Biochemist: The target is a Streptococcus protein, Replication initiator A N-terminal domain-containing protein: MTYIFEDNCYYIPKILFQDAYYQDLSIDAIVVYTILKDKQKEVTSKGWIDSEGNIYLAYRLSEMQKMFGVGKKKMINILRMLEEHNLIEREREGVFYGYSLPYRMYINEI

The starting nanobody, numbered sequentially along its chain, is: QVQLQESGGGLVQPGGSLRLSCAASGFTVSDLIMGWFRQAPGKEREFVAASNWRDGTTNYADSVKGRFTISTDNAKNTVYLQMNSLNSGDTAVYYCAARNGIKSVDLEEKKAQYWGQGTQVTVSS

Structural biologist: Every structure and binding outcome here is computed, not measured.

Biochemist: In the first round, what do the nanobody's CDR3 mutations Asn100Ile, Ile102Arg and Lys103Arg do to predicted affinity?

Structural biologist: Nothing meaningful, so the starting design stays. Arg103 adds target Glu91 to lysine's salt bridges with Asp50 and Glu52, and Arg102 reaches target Gln40. Ile100, however, gives up a hydrogen bond to target Tyr22. Gains and losses may cancel.

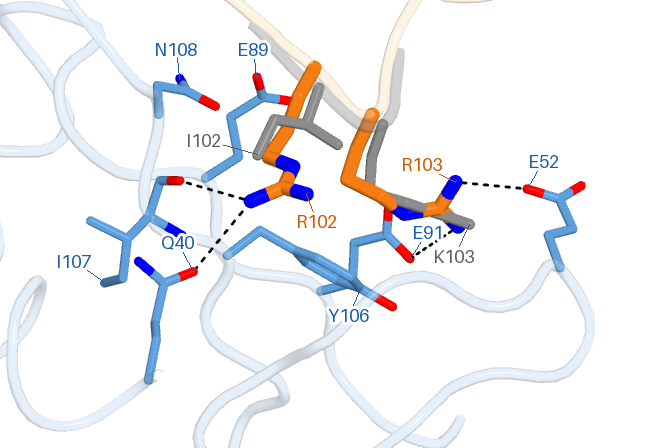
Lys103Arg and Ile102Arg near target Gln40, Glu52 and Glu91, with old side chains gray, new ones orange and target residues blue. Dashes in these pictures mark polar contacts in a single prediction; only those that persist from model to model count as bonds in the text.

Biochemist: Do Asp31Asn in CDR1, Arg54Phe in CDR2 and Arg99Lys in CDR3 loosen the predicted hold?

Structural biologist: No, it is about the same, and they are dropped. Position 31 lets go of target Glu109, position 99 loses its salt bridge to target Glu89, and 54 stays peripheral. New backbone hydrogen bonds elsewhere may compensate.

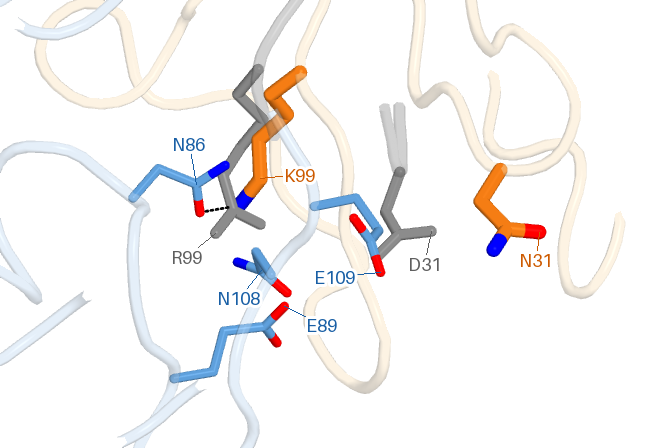
Arg99Lys and Asp31Asn near target Asn86, Glu89 and Glu109.

Biochemist: With Arg99Gly, Asn100Asp and Lys103Leu, is the modelled binder stronger or weaker?

Structural biologist: Much weaker, with no reliable placement on the target. Two positive charges that paired with target Glu89, Asp50 and Glu52 disappear and a negative one arrives, probably a poor match for this acidic surface.

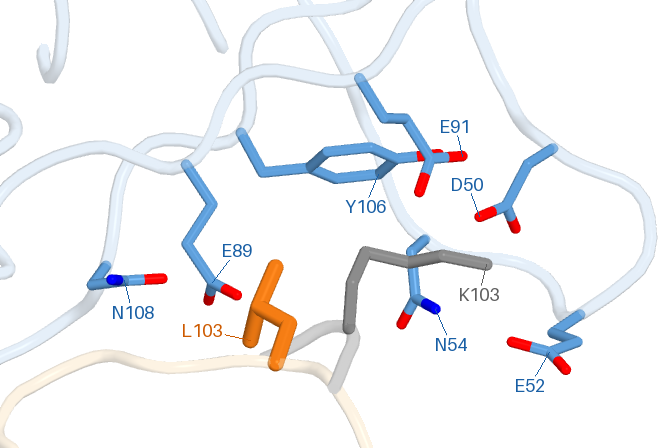
Lys103Leu laid onto the earlier pose, near target Asp50, Glu52 and Tyr106.

Biochemist: What do Arg99Asn and Lys103Ser do to computed affinity?

Structural biologist: They lower it sharply, leaving no trustworthy pose. These short, neutral side chains cannot form the original salt bridges, which suggests that polarity alone is insufficient at this pair of positions.

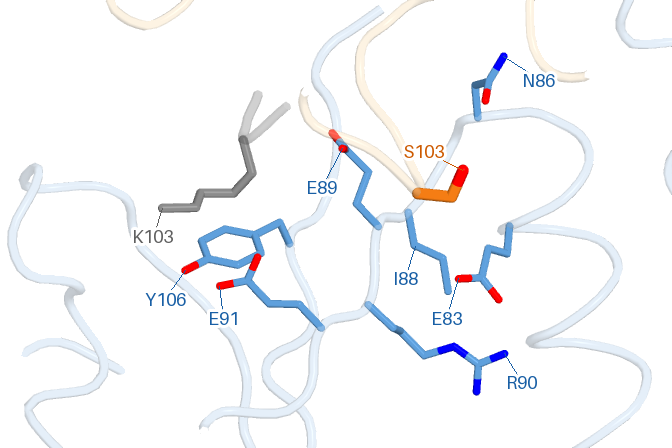
Lys103Ser laid onto the earlier pose, near target Glu89, Glu91 and Tyr106.

Biochemist: Do Arg99Phe, Asn100Tyr and Ile102Gln reduce the expected grip?

Structural biologist: Yes, greatly, and the docking becomes uncertain. Phenylalanine cannot replace arginine's salt bridge to target Glu89, and two new rings may crowd the loop, but the causes can't be separated.

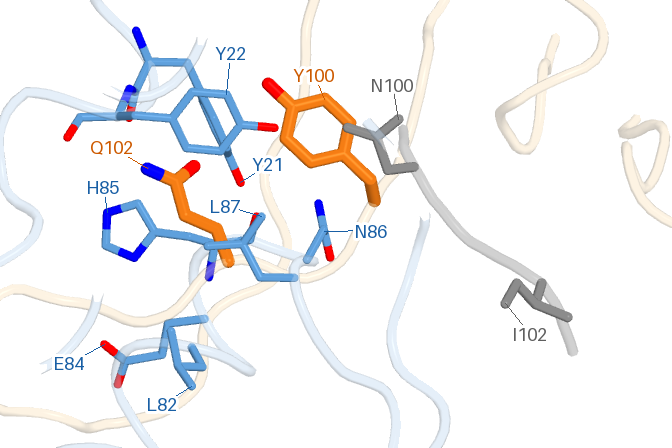
Asn100Tyr and Ile102Gln laid onto the earlier pose, near target Tyr22, Asn86 and Leu87.

Biochemist: Is Asp55Arg, in CDR2, predicted to bind more strongly or more weakly?

Structural biologist: More strongly, making it the best design so far. The aspartate had no lasting contact, whereas arginine forms a salt bridge with target Glu52. A longer, positive side chain plausibly suits this acidic loop. Nanobody Ser104 also gains a backbone hydrogen bond to target Glu89, and Lys111 adds hydrogen bonds to target Glu83 and Asn86.

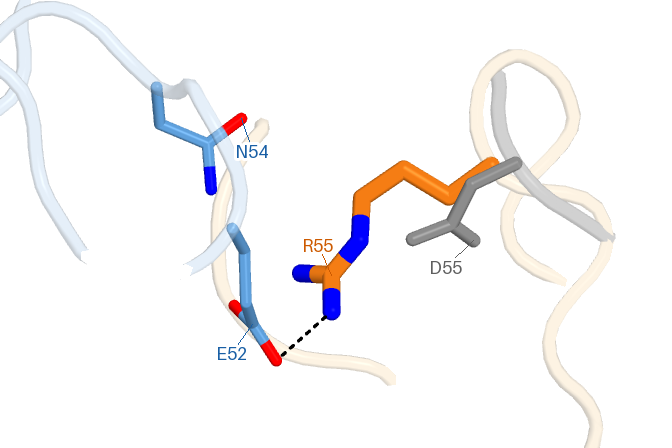
Asp55Arg near target Glu52 and Asn54.

Biochemist: Building on that, what do Arg55Ser and the CDR3 mutations Gln113His and Tyr114Lys do to predicted affinity?

Structural biologist: They cut it steeply, and no dependable pose emerges. Serine forfeits the new salt bridge. Gln113 had hydrogen-bonded to target Tyr22 and Asn86, and Tyr114 to target Asp19, so several anchors change at once.

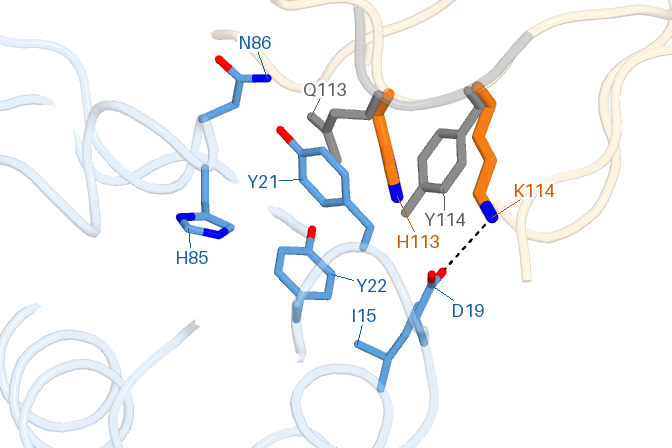
Gln113His and Tyr114Lys near target Asp19, Tyr21, Tyr22 and Asn86.

Biochemist: Does Gly101Glu, in CDR3, weaken the modelled hold?

Structural biologist: Yes, drastically, with no convincing placement. Gly101 only grazes target Glu89 and Asn108, yet this single mutation is enough. The loop may need glycine's small size or flexibility, and Glu89 could also repel the added charge.

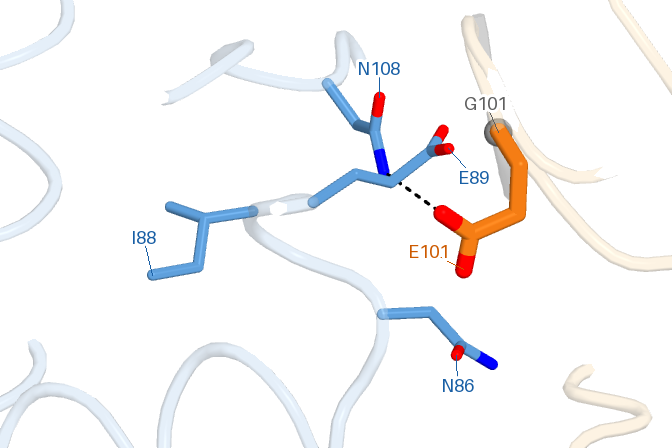
Gly101Glu near target Glu89 and Asn108.

Biochemist: Do Gly101Val, Ser104Arg and Tyr114Gln make a stronger or weaker binder in the predictions?

Structural biologist: A far weaker one, without a settled pose. Losing glycine is again a suspect, but Ser104, whose backbone bonded to target Glu89, and Tyr114, which lay against target Asp19, change too.

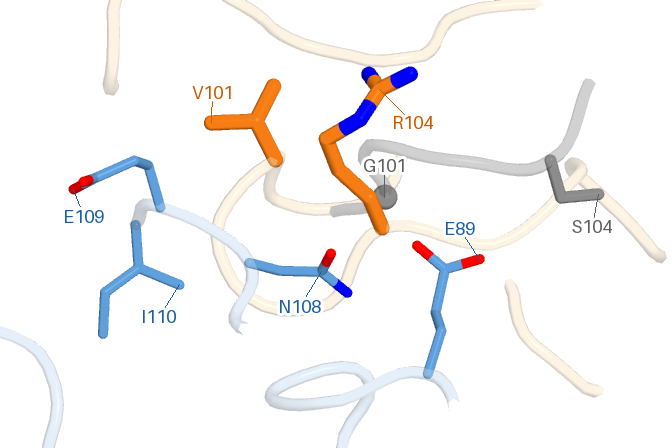
Ser104Arg and Gly101Val laid onto the earlier pose, near target Glu89 and Asn108.

Biochemist: How do Asp31Asn, Asn100Leu and, further along CDR3, Leu107Phe affect computed affinity?

Structural biologist: They raise it, and all three carry forward. Leu100 trades hydrogen bonds to target Tyr22 and Glu109 for packing against Asn108 and Ile110, while nanobody Phe27 settles against target Ile15 and Ile110. Asn31 now just brushes target Glu109, and position 107 makes no stable contact before or after. Better hydrophobic packing may explain the gain, though no mutation is isolated.

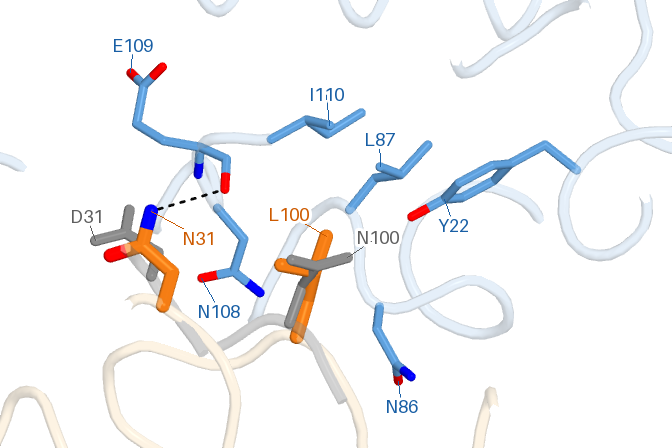
Asn100Leu and Asp31Asn near target Asn108, Glu109 and Ile110.

Biochemist: Do Arg99Thr and Lys103His reduce the predicted hold?

Structural biologist: Yes, so neither is kept. Thr99 hydrogen-bonds to target Asn86 and His103 still rests against target Tyr106, but the salt bridges to Glu89, Asp50 and Glu52 are gone. Those neutral contacts apparently cannot make up for them.

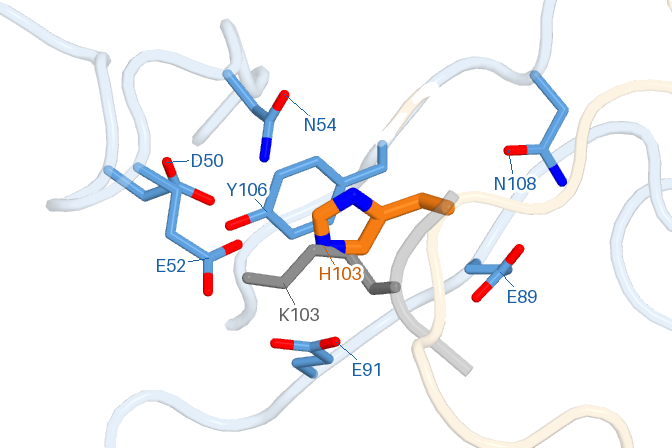
Lys103His near target Asp50, Glu52 and Tyr106.

Biochemist: With Gly101Phe, Ile102Lys and Gln113Asn, is binding expected to be stronger or weaker?

Structural biologist: Much weaker, with no credible pose. A ring replacing glycine could disturb the neighbouring backbone hydrogen bonds from position 102 to target Glu89 and Asn108. The shorter Asn113 might also fall short of target Tyr22.

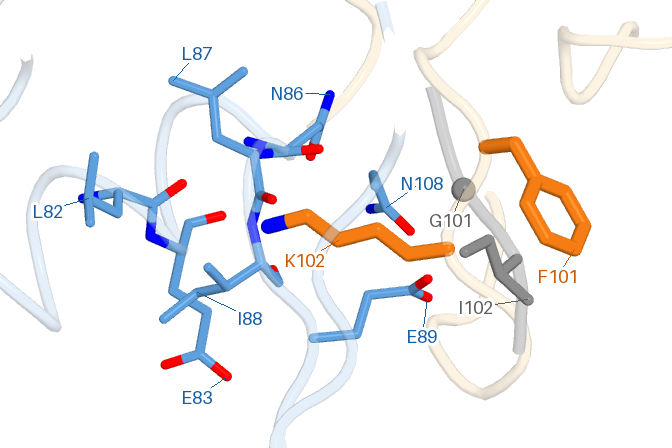
Ile102Lys and Gly101Phe laid onto the earlier pose, near target Asn86, Glu89 and Asn108.

Biochemist: What do Val29Phe and Leu32Tyr, in CDR1, do to modelled affinity?

Structural biologist: They raise it, giving a new best design so far. Neither old residue had a persistent target contact. Phe29 still has none, Tyr32 only skims target Ile110, and nanobody Phe27 loses its packing. The contacts don't explain this gain.

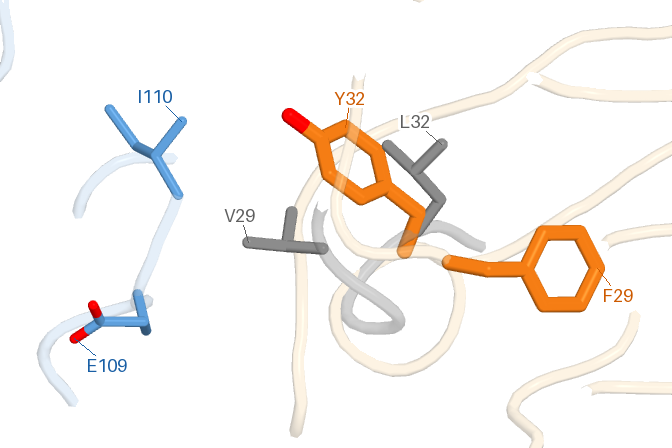
Leu32Tyr and Val29Phe near target Glu109 and Ile110.

Biochemist: Do Leu100Asp and Tyr114Arg loosen the computed grip?

Structural biologist: Yes, severely, and the placement becomes unreliable. In the best design so far, Leu100 nestles among target Asn86, Leu87, Asn108 and Ile110, while Tyr114 lies against and hydrogen-bonds to target Asp19. Both become charged, so either could be responsible.

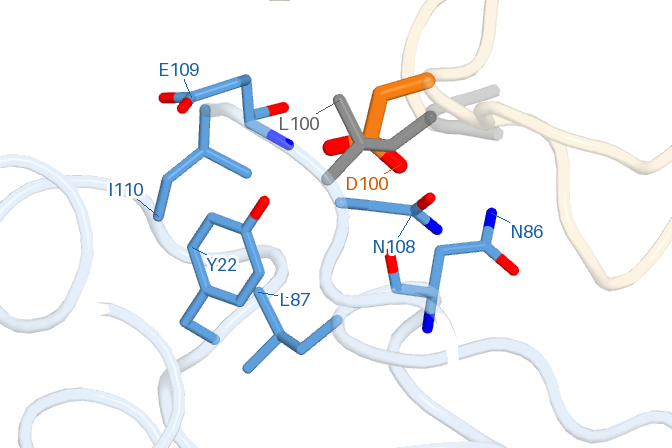
Leu100Asp near target Leu87, Asn108 and Ile110.

Biochemist: And Leu100Asp alone: stronger or weaker than the best design so far?

Structural biologist: Predicted weaker, though it still docks. Of leucine's partners on the target, aspartate keeps only Asn108, as one might expect of a charge in a partly hydrophobic patch. The smaller drop suggests Tyr114Arg added to the previous round's loss.

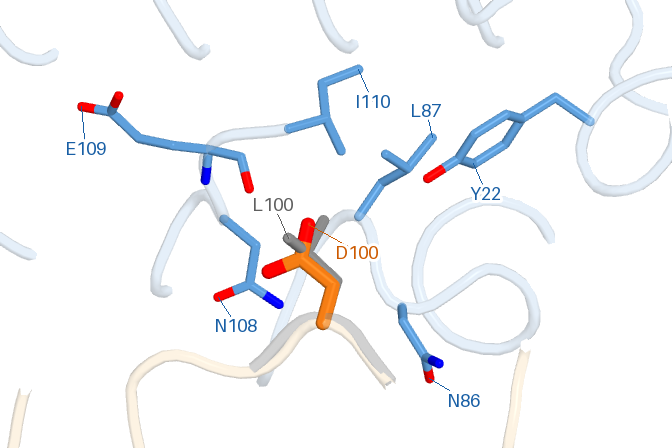
Leu100Asp near target Asn86, Leu87, Asn108 and Ile110.

Biochemist: What do Lys103Arg and Gln113Lys do to expected affinity?

Structural biologist: They lower it greatly. Arg103 adds a salt bridge to target Glu91, but Lys113 loses glutamine's contacts with target Asn86. Nanobody Arg99 and Ser104 also each lose a bond to target Glu89. The extra salt bridge seems not to offset these disruptions.

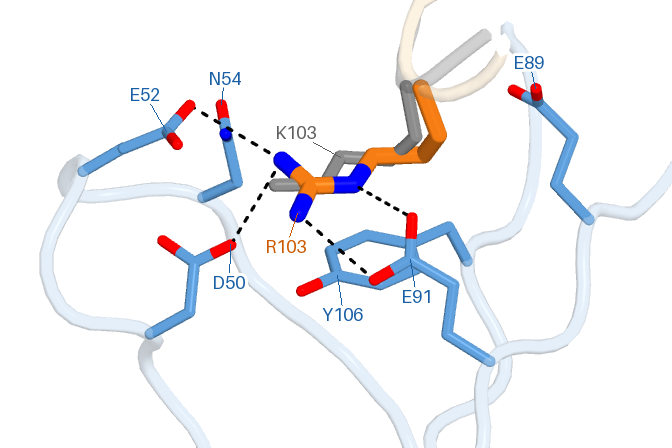
Lys103Arg near target Asp50, Glu52 and Glu91.

Biochemist: Do Arg55Asn, Ile102Arg and Gln113Tyr reduce the modelled hold?

Structural biologist: Yes, by a wide margin. Arg102 hydrogen-bonds to target Gln40 and Ile107 but leaves Tyr106. Tyr113 reaches target Asp19 but gives up hydrogen bonds to Tyr22 and Asn86. Asn55 cannot keep the salt bridge to target Glu52. The lost contacts probably matter more than the new ones.

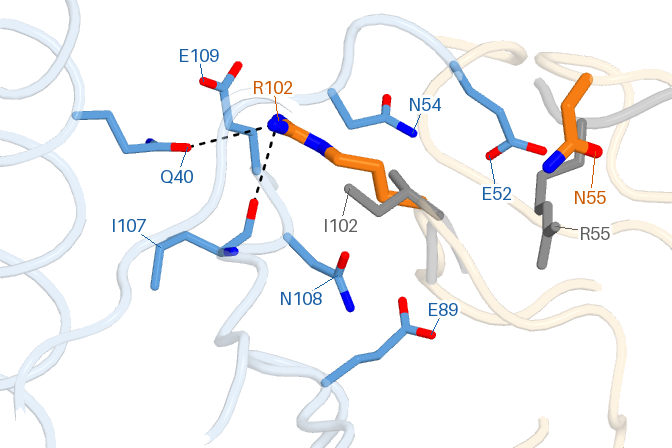
Ile102Arg and Arg55Asn near target Gln40, Glu52 and Ile107.

Biochemist: Do Leu100Ile and Lys103Arg give a stronger or weaker predicted binder?

Structural biologist: A weaker one. Arg103 again reaches target Glu91, while Ile100 loses touch with target Leu87. Isoleucine branches closer to the backbone and may fill the patch less well, though arginine could carry its own cost.

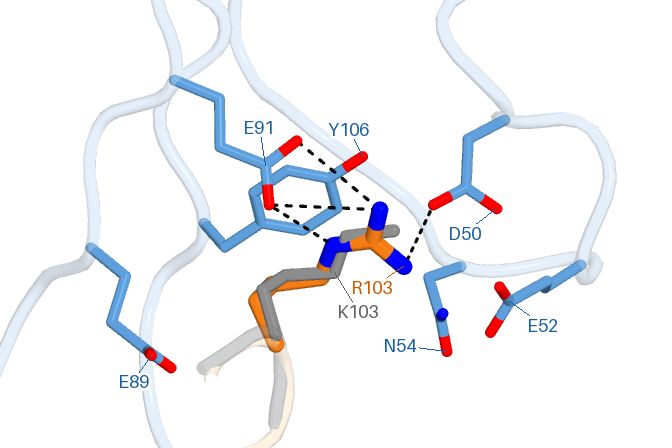
Lys103Arg near target Glu89, Glu91 and Tyr106.

Biochemist: What do Leu100Met and Gly101Ala do to computed affinity?

Structural biologist: They lower it sharply. Met100 misses target Leu87, Ala101 grazes the same residues as glycine, and nanobody Lys111 loses a hydrogen bond to target Asn86. Such small shifts hardly explain the drop, although it fits a need for glycine at 101.

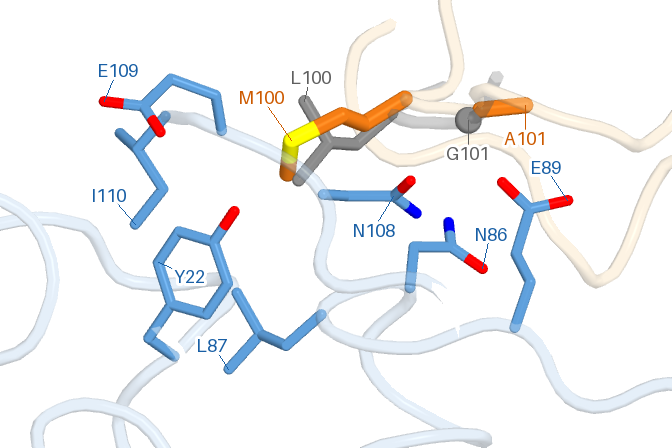
Leu100Met and Gly101Ala near target Leu87, Glu89 and Asn108.

Biochemist: Which design is best overall?

Structural biologist: The one carrying Val29Phe, Asp31Asn, Leu32Tyr, Asp55Arg, Asn100Leu and Leu107Phe. It has a confidently modelled interface and is predicted to bind far better than the starting design: QVQLQESGGGLVQPGGSLRLSCAASGFTFSNYIMGWFRQAPGKEREFVAASNWRRGTTNYADSVKGRFTISTDNAKNTVYLQMNSLNSGDTAVYYCAARLGIKSVDFEEKKAQYWGQGTQVTVSS

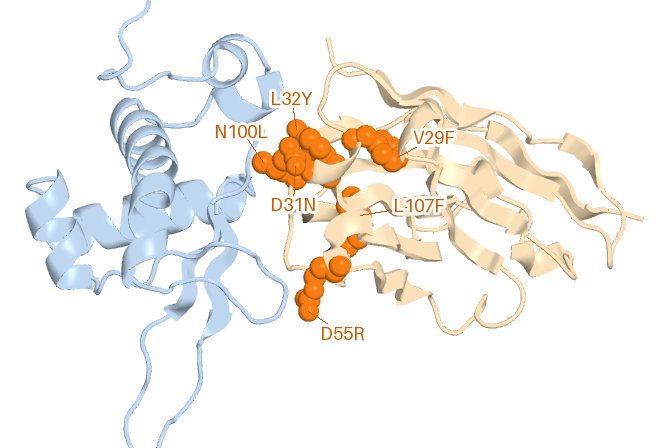
The whole final complex, with the target pale blue, the nanobody pale orange and the side chains that differ from the start as orange spheres.

Biochemist: So what does this target want from a binder?

Structural biologist: The predictions favor positive side chains facing its acidic residues: nanobody Arg55 at target Glu52, Lys103 at Asp50 and Glu52, and Arg99 at Glu89, though a variant with Lys99 holds level. They favor leucine at 100, against target Leu87 and Ile110, and glycine at 101, followed by a stretch from 102 to 104 whose backbone bonds to target Glu89.

Further along, nanobody Lys111 and Gln113 supply hydrogen bonds around target Asn86, and Tyr114 meets target Asp19. The aromatic pair at 29 and 32 is favored too, for unclear reasons.

Avoid neutralizing 55, 99 or 103, putting an acid at 100, or replacing Gly101, Gln113 or Tyr114, bearing in mind that most of this evidence comes from combined mutations. Extra contacts are no guarantee either: Arg103 adds a salt bridge each time, yet no variant carrying it improves predicted binding.